# Antibody contacts with MK0666

The target is the UPF0305 protein MK0666 from Methanopyrus kandleri.

Target sequence: MLRRDAWRQARFVHPRSYREKILRSLFFALTARINQMRRLDPEEYPEDPIEGYDRFLEIVREYAEDPDYDSPLLLLYESLSAAYAIFLRGEPVHPPGTEFPGVGKVRRTDDCYYCPIKERREDQPGSFCTLCPAEQDPEVVS

Starting antibody Fv, numbered sequentially along each chain: VH: QITLKESGPTLVKPTQTLTLTCTVSGFLLIDYEVNWIRQPPGKALEWLGVINDDGDTYYNAAFMSRLTITKDNSKNQVVLTMNNMDPVDTATYYCARQHANTARRFLLYWGQGTLVTVSS VL: DIQMTQSPSSLSASVGDRVTITCKASQDISKKLAWYQQKPGKAPKLLIYDASRRATGVPDRFSGSGYGTDFTFTISSLQPEDIATYFCQQYLNSPITFGQGTKLEIK

Every structure and outcome here is a computed prediction, and none has been tested experimentally.

## The heavy-chain loops at target Arg89 and Arg108

Step 1. With H: and L: marking the binder's heavy and light chains, and target residues unprefixed, should H:Glu33Ala/H:Thr102Pro/L:Arg53Lys bind worse than the starting design, our incumbent?

Result: Yes, far worse in the prediction, with no reliable pose. In the incumbent, H:Glu33 forms salt bridges with Arg89 and Arg108, H:Thr102 hydrogen-bonds backbone to backbone with Arg89, and L:Arg53 rests against Glu47. Alanine lacks the charge and proline the backbone NH, so either loss could matter.

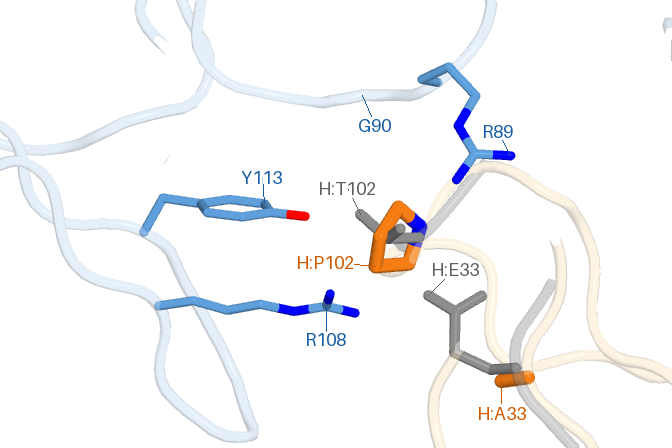
H:Thr102Pro and H:Glu33Ala near Arg89, Gly90, Arg108 and Tyr113, with old side chains gray, new ones orange and target residues blue. The close-ups each come from a single predicted structure, whose polar contacts are dashed; the text counts only contacts that most of the models share.

Step 2. Is the antibody a worse binder after H:Asn52Arg/H:His99Phe/L:Arg53Lys?

Result: No, predicted binding is about the same, and the incumbent stays. H:Arg52 adds hydrogen bonds to the Thr109 and Asp110 backbone but puts positive charge beside Arg108. H:Phe99 keeps histidine's packing against Glu44 and Tyr45 without its hydrogen bond. Gains and losses may cancel.

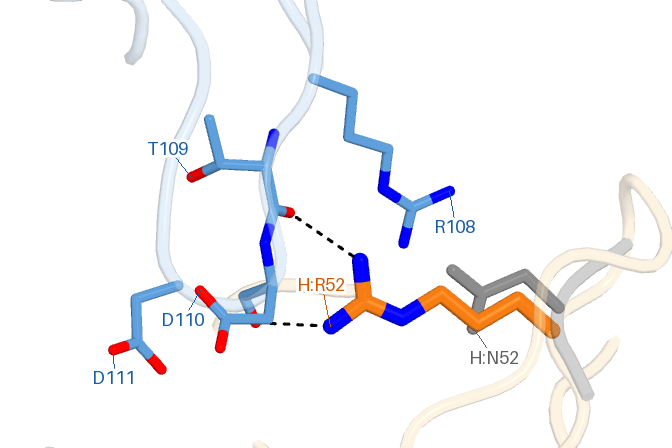
H:Asn52Arg beside Arg108, Thr109, Asp110 and Asp111.

Step 3. Which way does affinity move with H:Asp31His/H:Tyr58Ser/L:Arg53Lys?

Result: Sharply downward, as modelled, and the placement becomes uncertain. The mutations remove the acid that pairs with Arg39 and the ring that lies against Thr109 and Asp110. Either is a plausible cost.

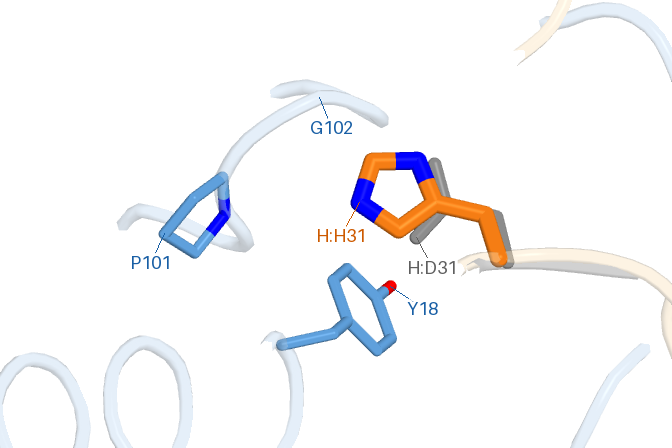
H:Asp31His, with the old binder laid onto the new pose, near target Tyr18, Pro101 and Gly102.

## The light chain and the neighbouring heavy-chain loops

Step 4. Does L:Tyr49Leu/L:Ser94Arg push affinity up or down?

Result: Down, by prediction. L:Tyr49 packs against Pro46 and hydrogen-bonds to Glu47, whereas leucine makes no lasting contact. The H:Arg104 salt bridge to Glu47 also goes. L:Arg94, like the serine, hydrogen-bonds with Asp110 and Asp111, but finds no salt bridge that might compensate.

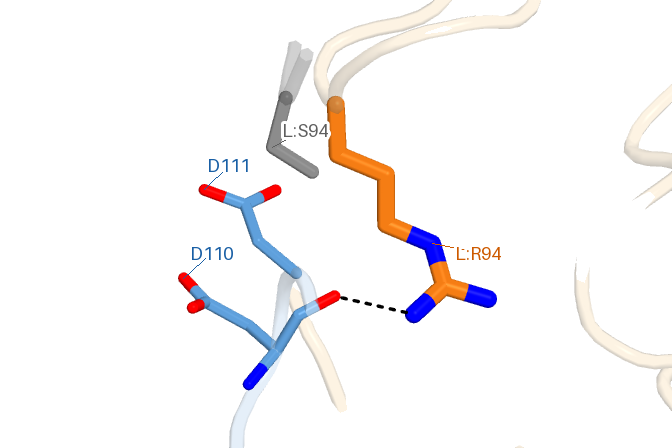
L:Ser94Arg beside Asp110 and Asp111.

Step 5. Should H:Asp53Tyr/H:His99Met/H:Thr102Tyr bind worse than the incumbent?

Result: Yes, it is expected to bind much worse. Tyrosine cannot reproduce the H:Asp53 salt bridges to Arg89 and Arg108, and two new rings may crowd that region. Methionine also replaces the histidine that bonds to the Glu44 backbone. Without a trustworthy pose, these explanations remain guesses.

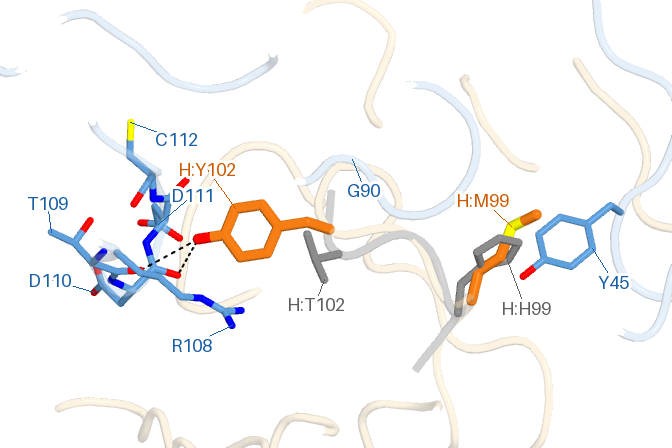
H:Thr102Tyr and H:His99Met with Tyr45, Gly90 and the stretch from Arg108 to Cys112.

Step 6. Is binding poorer after H:Asn52Trp/H:Thr102Pro/L:Arg53Lys?

Result: Yes, predicted binding is far poorer, and no convincing complex emerges. Proline would disturb the hydrogen bonds that H:Thr102 makes with Arg89, Gly90 and Tyr113. Tryptophan may also be too bulky where asparagine meets Arg108.

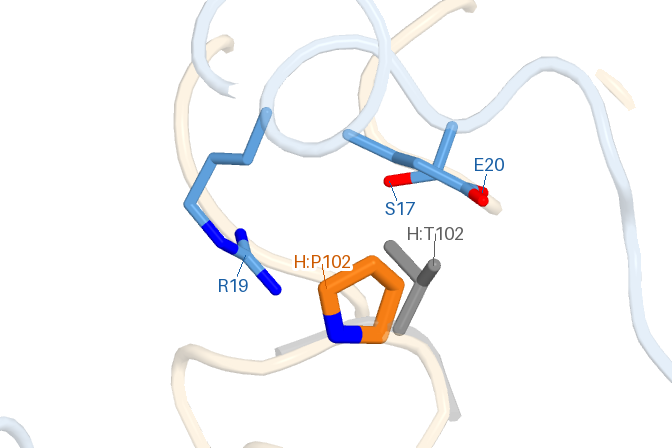
H:Thr102Pro, with the old binder laid onto the new pose, near target Ser17, Arg19 and Glu20.

Step 7. Where does affinity go with H:His99Leu/L:Arg53Tyr/L:Ser94Lys?

Result: Steeply downward in the model. The original residues touch three parts of the target: Glu44 and Tyr45, then Glu47, then Asp110 and Asp111. The new pose is too doubtful to show which change hurts.

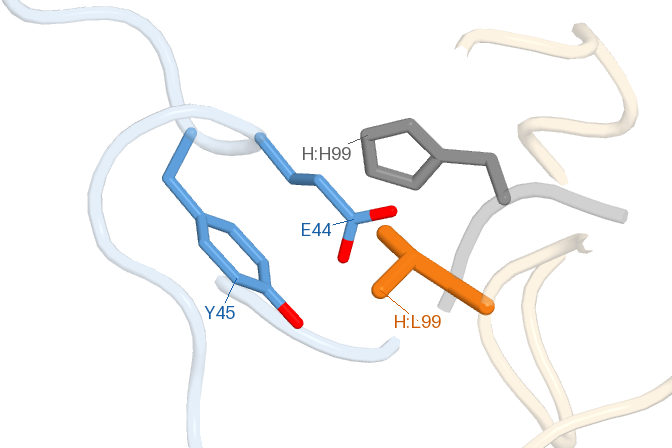
H:His99Leu beside Glu44 and Tyr45.

Step 8. Does L:Tyr49Asp/L:Arg53Val raise or lower affinity?

Result: It greatly lowers computed affinity and leaves the docking unsettled. Both original residues contact Glu47. Adding an acid and removing a positive charge there probably creates repulsion, besides sacrificing the ring against Pro46.

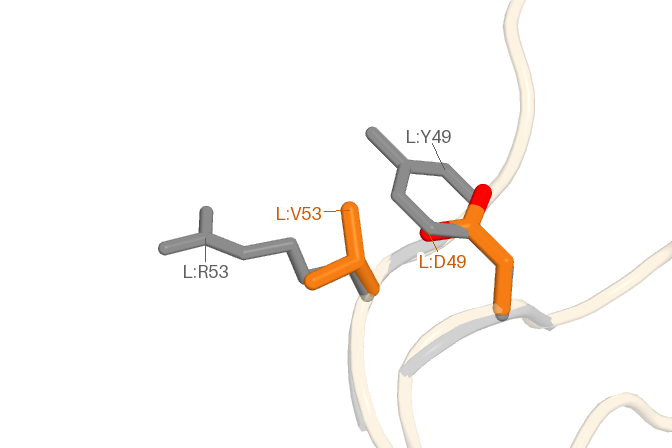
L:Tyr49Asp and L:Arg53Val, with the old binder laid onto the new pose and no target residue close enough to draw.

## The surface around target Glu91 and Arg108

Step 9. Should we expect H:Glu33Asp/H:Tyr58Lys/L:Asn93Tyr to bind worse than the incumbent?

Result: Yes, far worse as predicted, with no dependable structure. The shorter acid may not reach Arg89 and Arg108, and lysine lacks the flat face that H:Tyr58 offers Thr109 and Asp110. The original L:Asn93 only grazes Asp111.

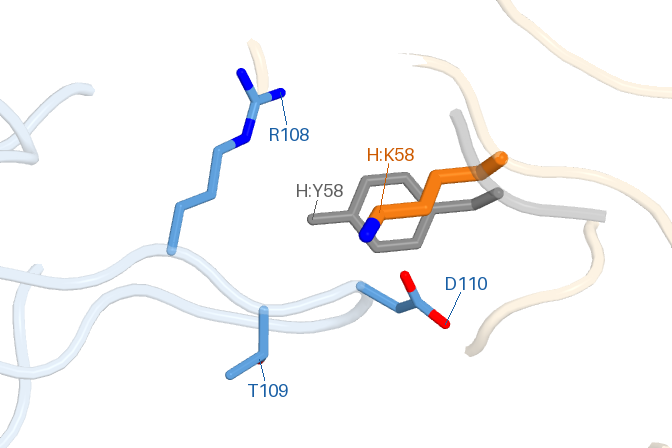
H:Tyr58Lys near Arg108, Thr109 and Asp110.

Step 10. Is the antibody a worse binder after H:Thr57Lys/H:Thr102Lys?

Result: No, it is predicted to bind better and becomes the incumbent. H:Lys102 keeps the backbone bond with Arg89 and trades threonine's other hydrogen bonds for a salt bridge to Glu91, despite the nearby charge of Arg89. H:Asp54 gains a bridge to Arg108, while H:Glu33 loses its bridge to Arg89. Position H:57 makes no steady contact before or after, so H:Lys102 is the likelier cause, though it is not tested alone.

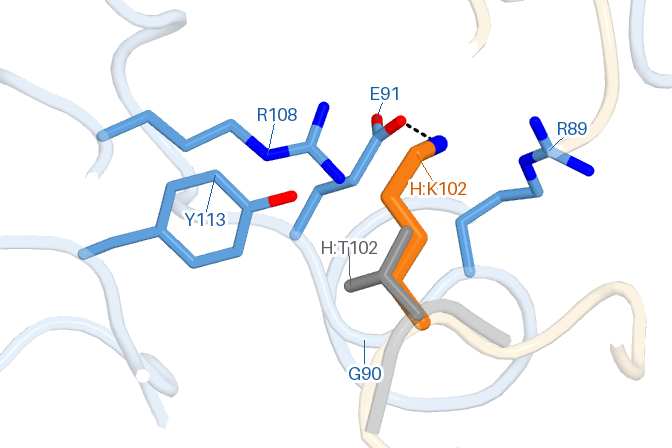
H:Thr102Lys among Arg89, Gly90, Glu91, Arg108 and Tyr113.

## The acidic stretch around target Glu44

Step 11. Which direction does affinity take with H:Gln98Arg/L:Ala55Phe/L:Pro95Arg?

Result: Upward in the prediction, and all three mutations carry forward. L:Phe55 lies against Glu44 and Pro46, where alanine makes no steady contact, and H:Asn101 gains hydrogen bonds to the Phe87 and Leu88 backbone. The ring plausibly fills a gap. Neither arginine holds a contact, though their charge may suit this largely acidic site.

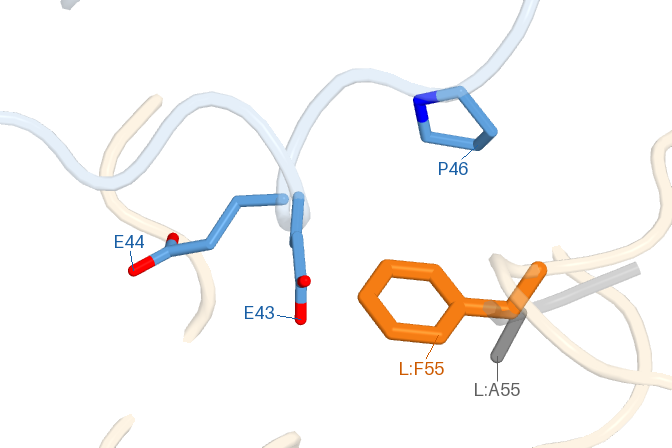
L:Ala55Phe beside Glu43, Glu44 and Pro46.

Step 12. Does H:Asp53Glu/L:Phe55Met/L:Thr56Arg push affinity up or down?

Result: Down, as computed. H:Glu53 pairs with Arg89 instead of Arg108, and L:Arg56 replaces threonine's packing and hydrogen bond at Glu43 with a salt bridge. L:Met55 loses the ring's contacts, and two heavy-chain contacts with Glu44 vanish. The new charge pairs apparently cannot repay the looser fit.

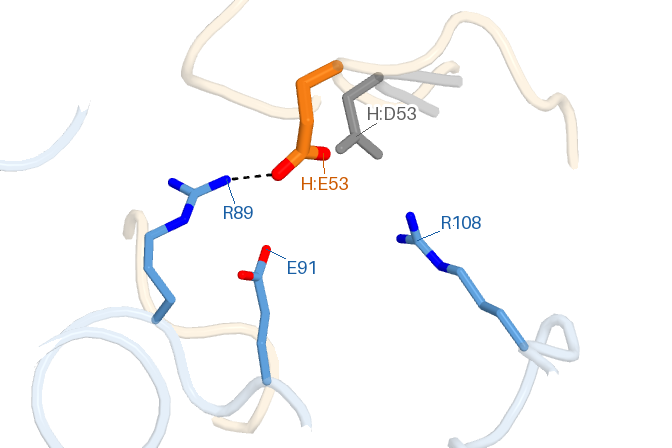
H:Asp53Glu near Arg89, Glu91 and Arg108.

Step 13. Should H:Leu108Tyr/L:Thr56Leu bind worse than the incumbent?

Result: Yes, modelled binding is worse. H:Tyr108 loses leucine's contact with Glu44, while L:Leu56 still touches Glu43 but has no hydroxyl to bond with its backbone. L:Tyr49 also comes away from Pro46, suggesting that this patch accommodates the larger side chains poorly.

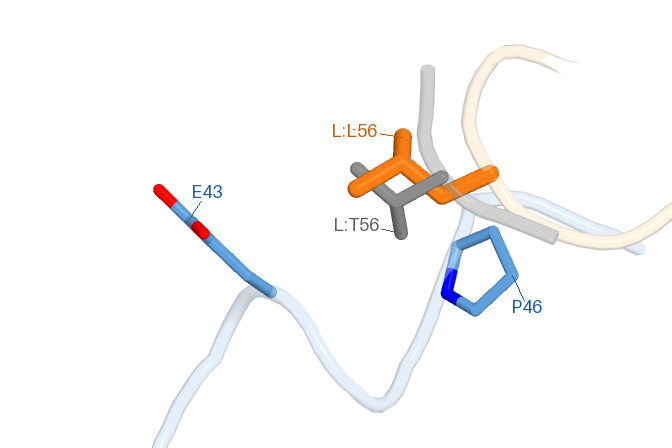
L:Thr56Leu beside Glu43 and Pro46.

## From target Arg108 to Tyr113

Step 14. Is binding weaker after H:Asp56Asn/H:Lys102Asn/L:Arg53Lys?

Result: No, it is predicted to be about the same, so the incumbent remains. H:Asn102 gives up the Glu91 bridge but keeps the Arg89 backbone bond, hydrogen-bonds to Tyr113 and removes a positive charge near two target arginines, perhaps an even trade. L:Lys53 loses the bridge that arginine now makes to Asp48, and position H:56 stays without a steady partner.

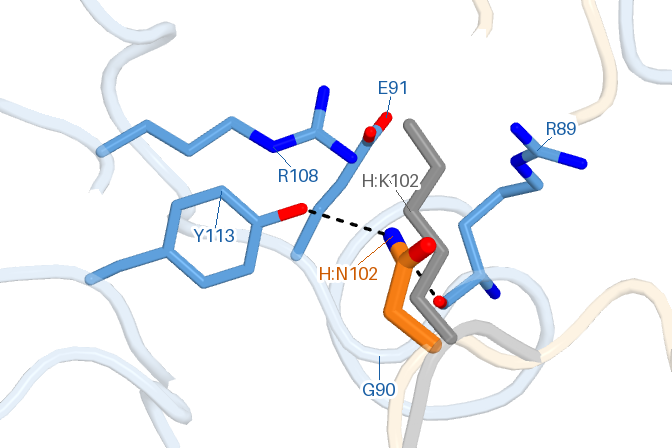
H:Lys102Asn among Arg89, Gly90, Glu91, Arg108 and Tyr113.

Step 15. Which way does affinity move with H:Glu33Leu/H:Asn52Asp/H:Ala103Ser?

Result: Upward, by prediction, making this the incumbent. H:Leu33 surrenders the salt bridge to Arg108, but H:Asp52 forms one where asparagine only brushes it. H:Asp53 switches from Arg108 to Arg89, and H:Arg98 pairs with Asp111. H:Ser103 merely skims Gly90 and Pro133. Better-arranged charge pairs may explain the gain.

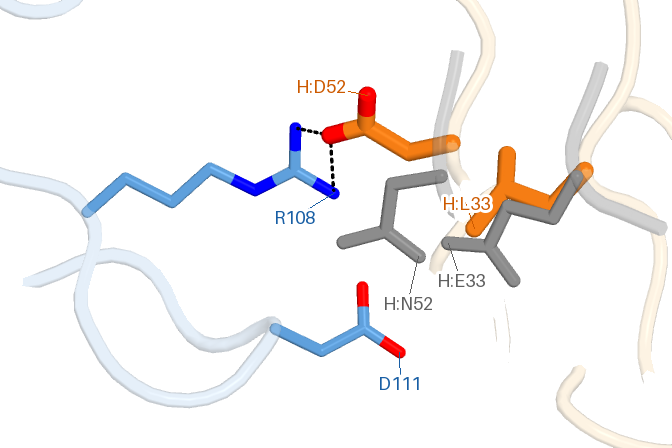
H:Glu33Leu and H:Asn52Asp near Arg108 and Asp111.

Step 16. Does H:Leu33Ala/H:Asp52Asn/H:Lys102Pro send affinity up or down?

Result: Far down in the model. H:Asn52 loses the Arg108 bridge, and H:Ala33 loses leucine's faint contacts. H:Pro102 touches Arg89 and Glu91 but makes neither the backbone bond nor the salt bridge. H:Asp53 and H:Asp54 take up Arg108, which apparently is not enough.

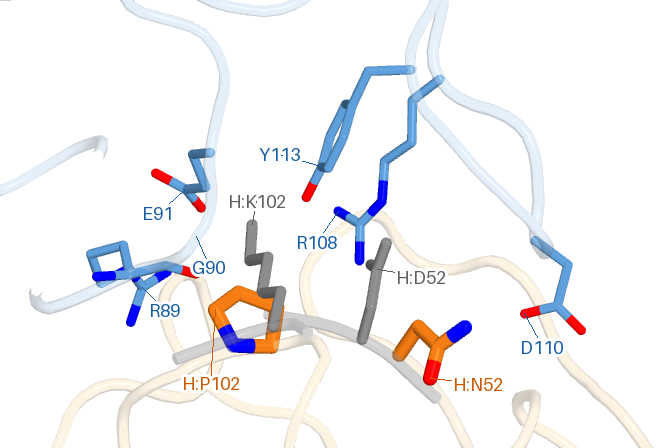
H:Lys102Pro and H:Asp52Asn with Arg89, Glu91, Arg108, Asp110 and Tyr113.

Step 17. Should H:Asp52Ser/H:Arg98Gln/L:Ser30Lys bind worse than the incumbent?

Result: Yes, predicted binding is far worse. The neutral replacements at H:52 and H:98 lose their bridges to Arg108 and Asp111, and the H:Arg104 bridge to Glu47 goes too. L:Lys30, like serine, finds no steady partner. The lost charge pairs probably account for the drop, though their shares cannot be separated.

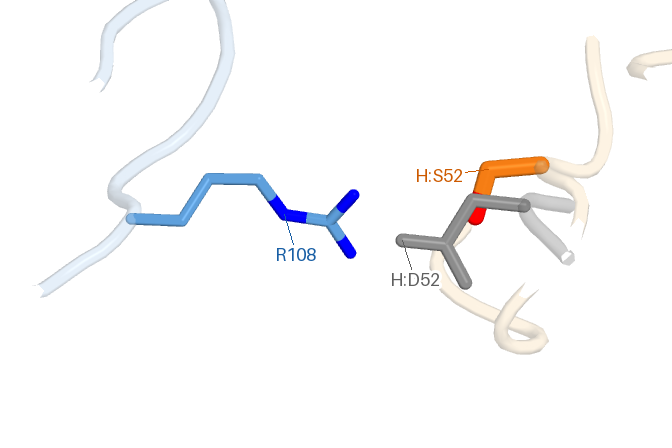
H:Asp52Ser beside Arg108.

## The whole interface

The best design comes from step 15. It has a confidently modelled interface and is predicted to bind far better than the start. It carries H:Glu33Leu/H:Asn52Asp/H:Thr57Lys/H:Gln98Arg/H:Thr102Lys/H:Ala103Ser and L:Ala55Phe/L:Pro95Arg.

Final sequence: VH: QITLKESGPTLVKPTQTLTLTCTVSGFLLIDYLVNWIRQPPGKALEWLGVIDDDGDKYYNAAFMSRLTITKDNSKNQVVLTMNNMDPVDTATYYCARRHANKSRRFLLYWGQGTLVTVSS VL: DIQMTQSPSSLSASVGDRVTITCKASQDISKKLAWYQQKPGKAPKLLIYDASRRFTGVPDRFSGSGYGTDFTFTISSLQPEDIATYFCQQYLNSRITFGQGTKLEIK

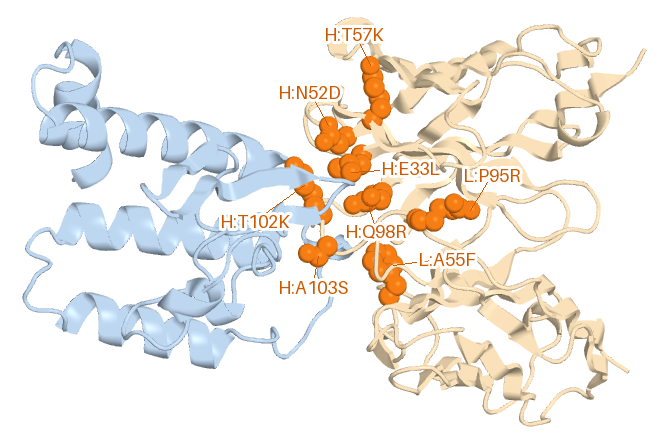
The final complex, with the target pale blue, the binder pale orange and side chains that differ from the start as orange spheres.

What does this target want from a binder? The predictions favor charges matched site by site. Aspartates at H:31, H:52 and H:53 meet Arg39, Arg108 and Arg89. In turn, H:Arg97 meets Glu44, H:Arg104 meets Glu47, and H:Arg98 and H:Arg105 share Asp111.

They also favor a residue at H:102 that keeps the backbone bond to Arg89, as lysine, asparagine and threonine do. Along Glu43 to Glu47, they prefer aromatic rings at L:49 and L:55, threonine at L:56 and leucine at H:108. Another ring, H:Tyr58, covers Asp110 and Asp111.

They disfavor proline at H:102, an acid at L:49, neutralizing the paired charges without replacement, and trading close packing for an extra salt bridge. Since every step changes several residues, each of these single-position preferences remains an inference.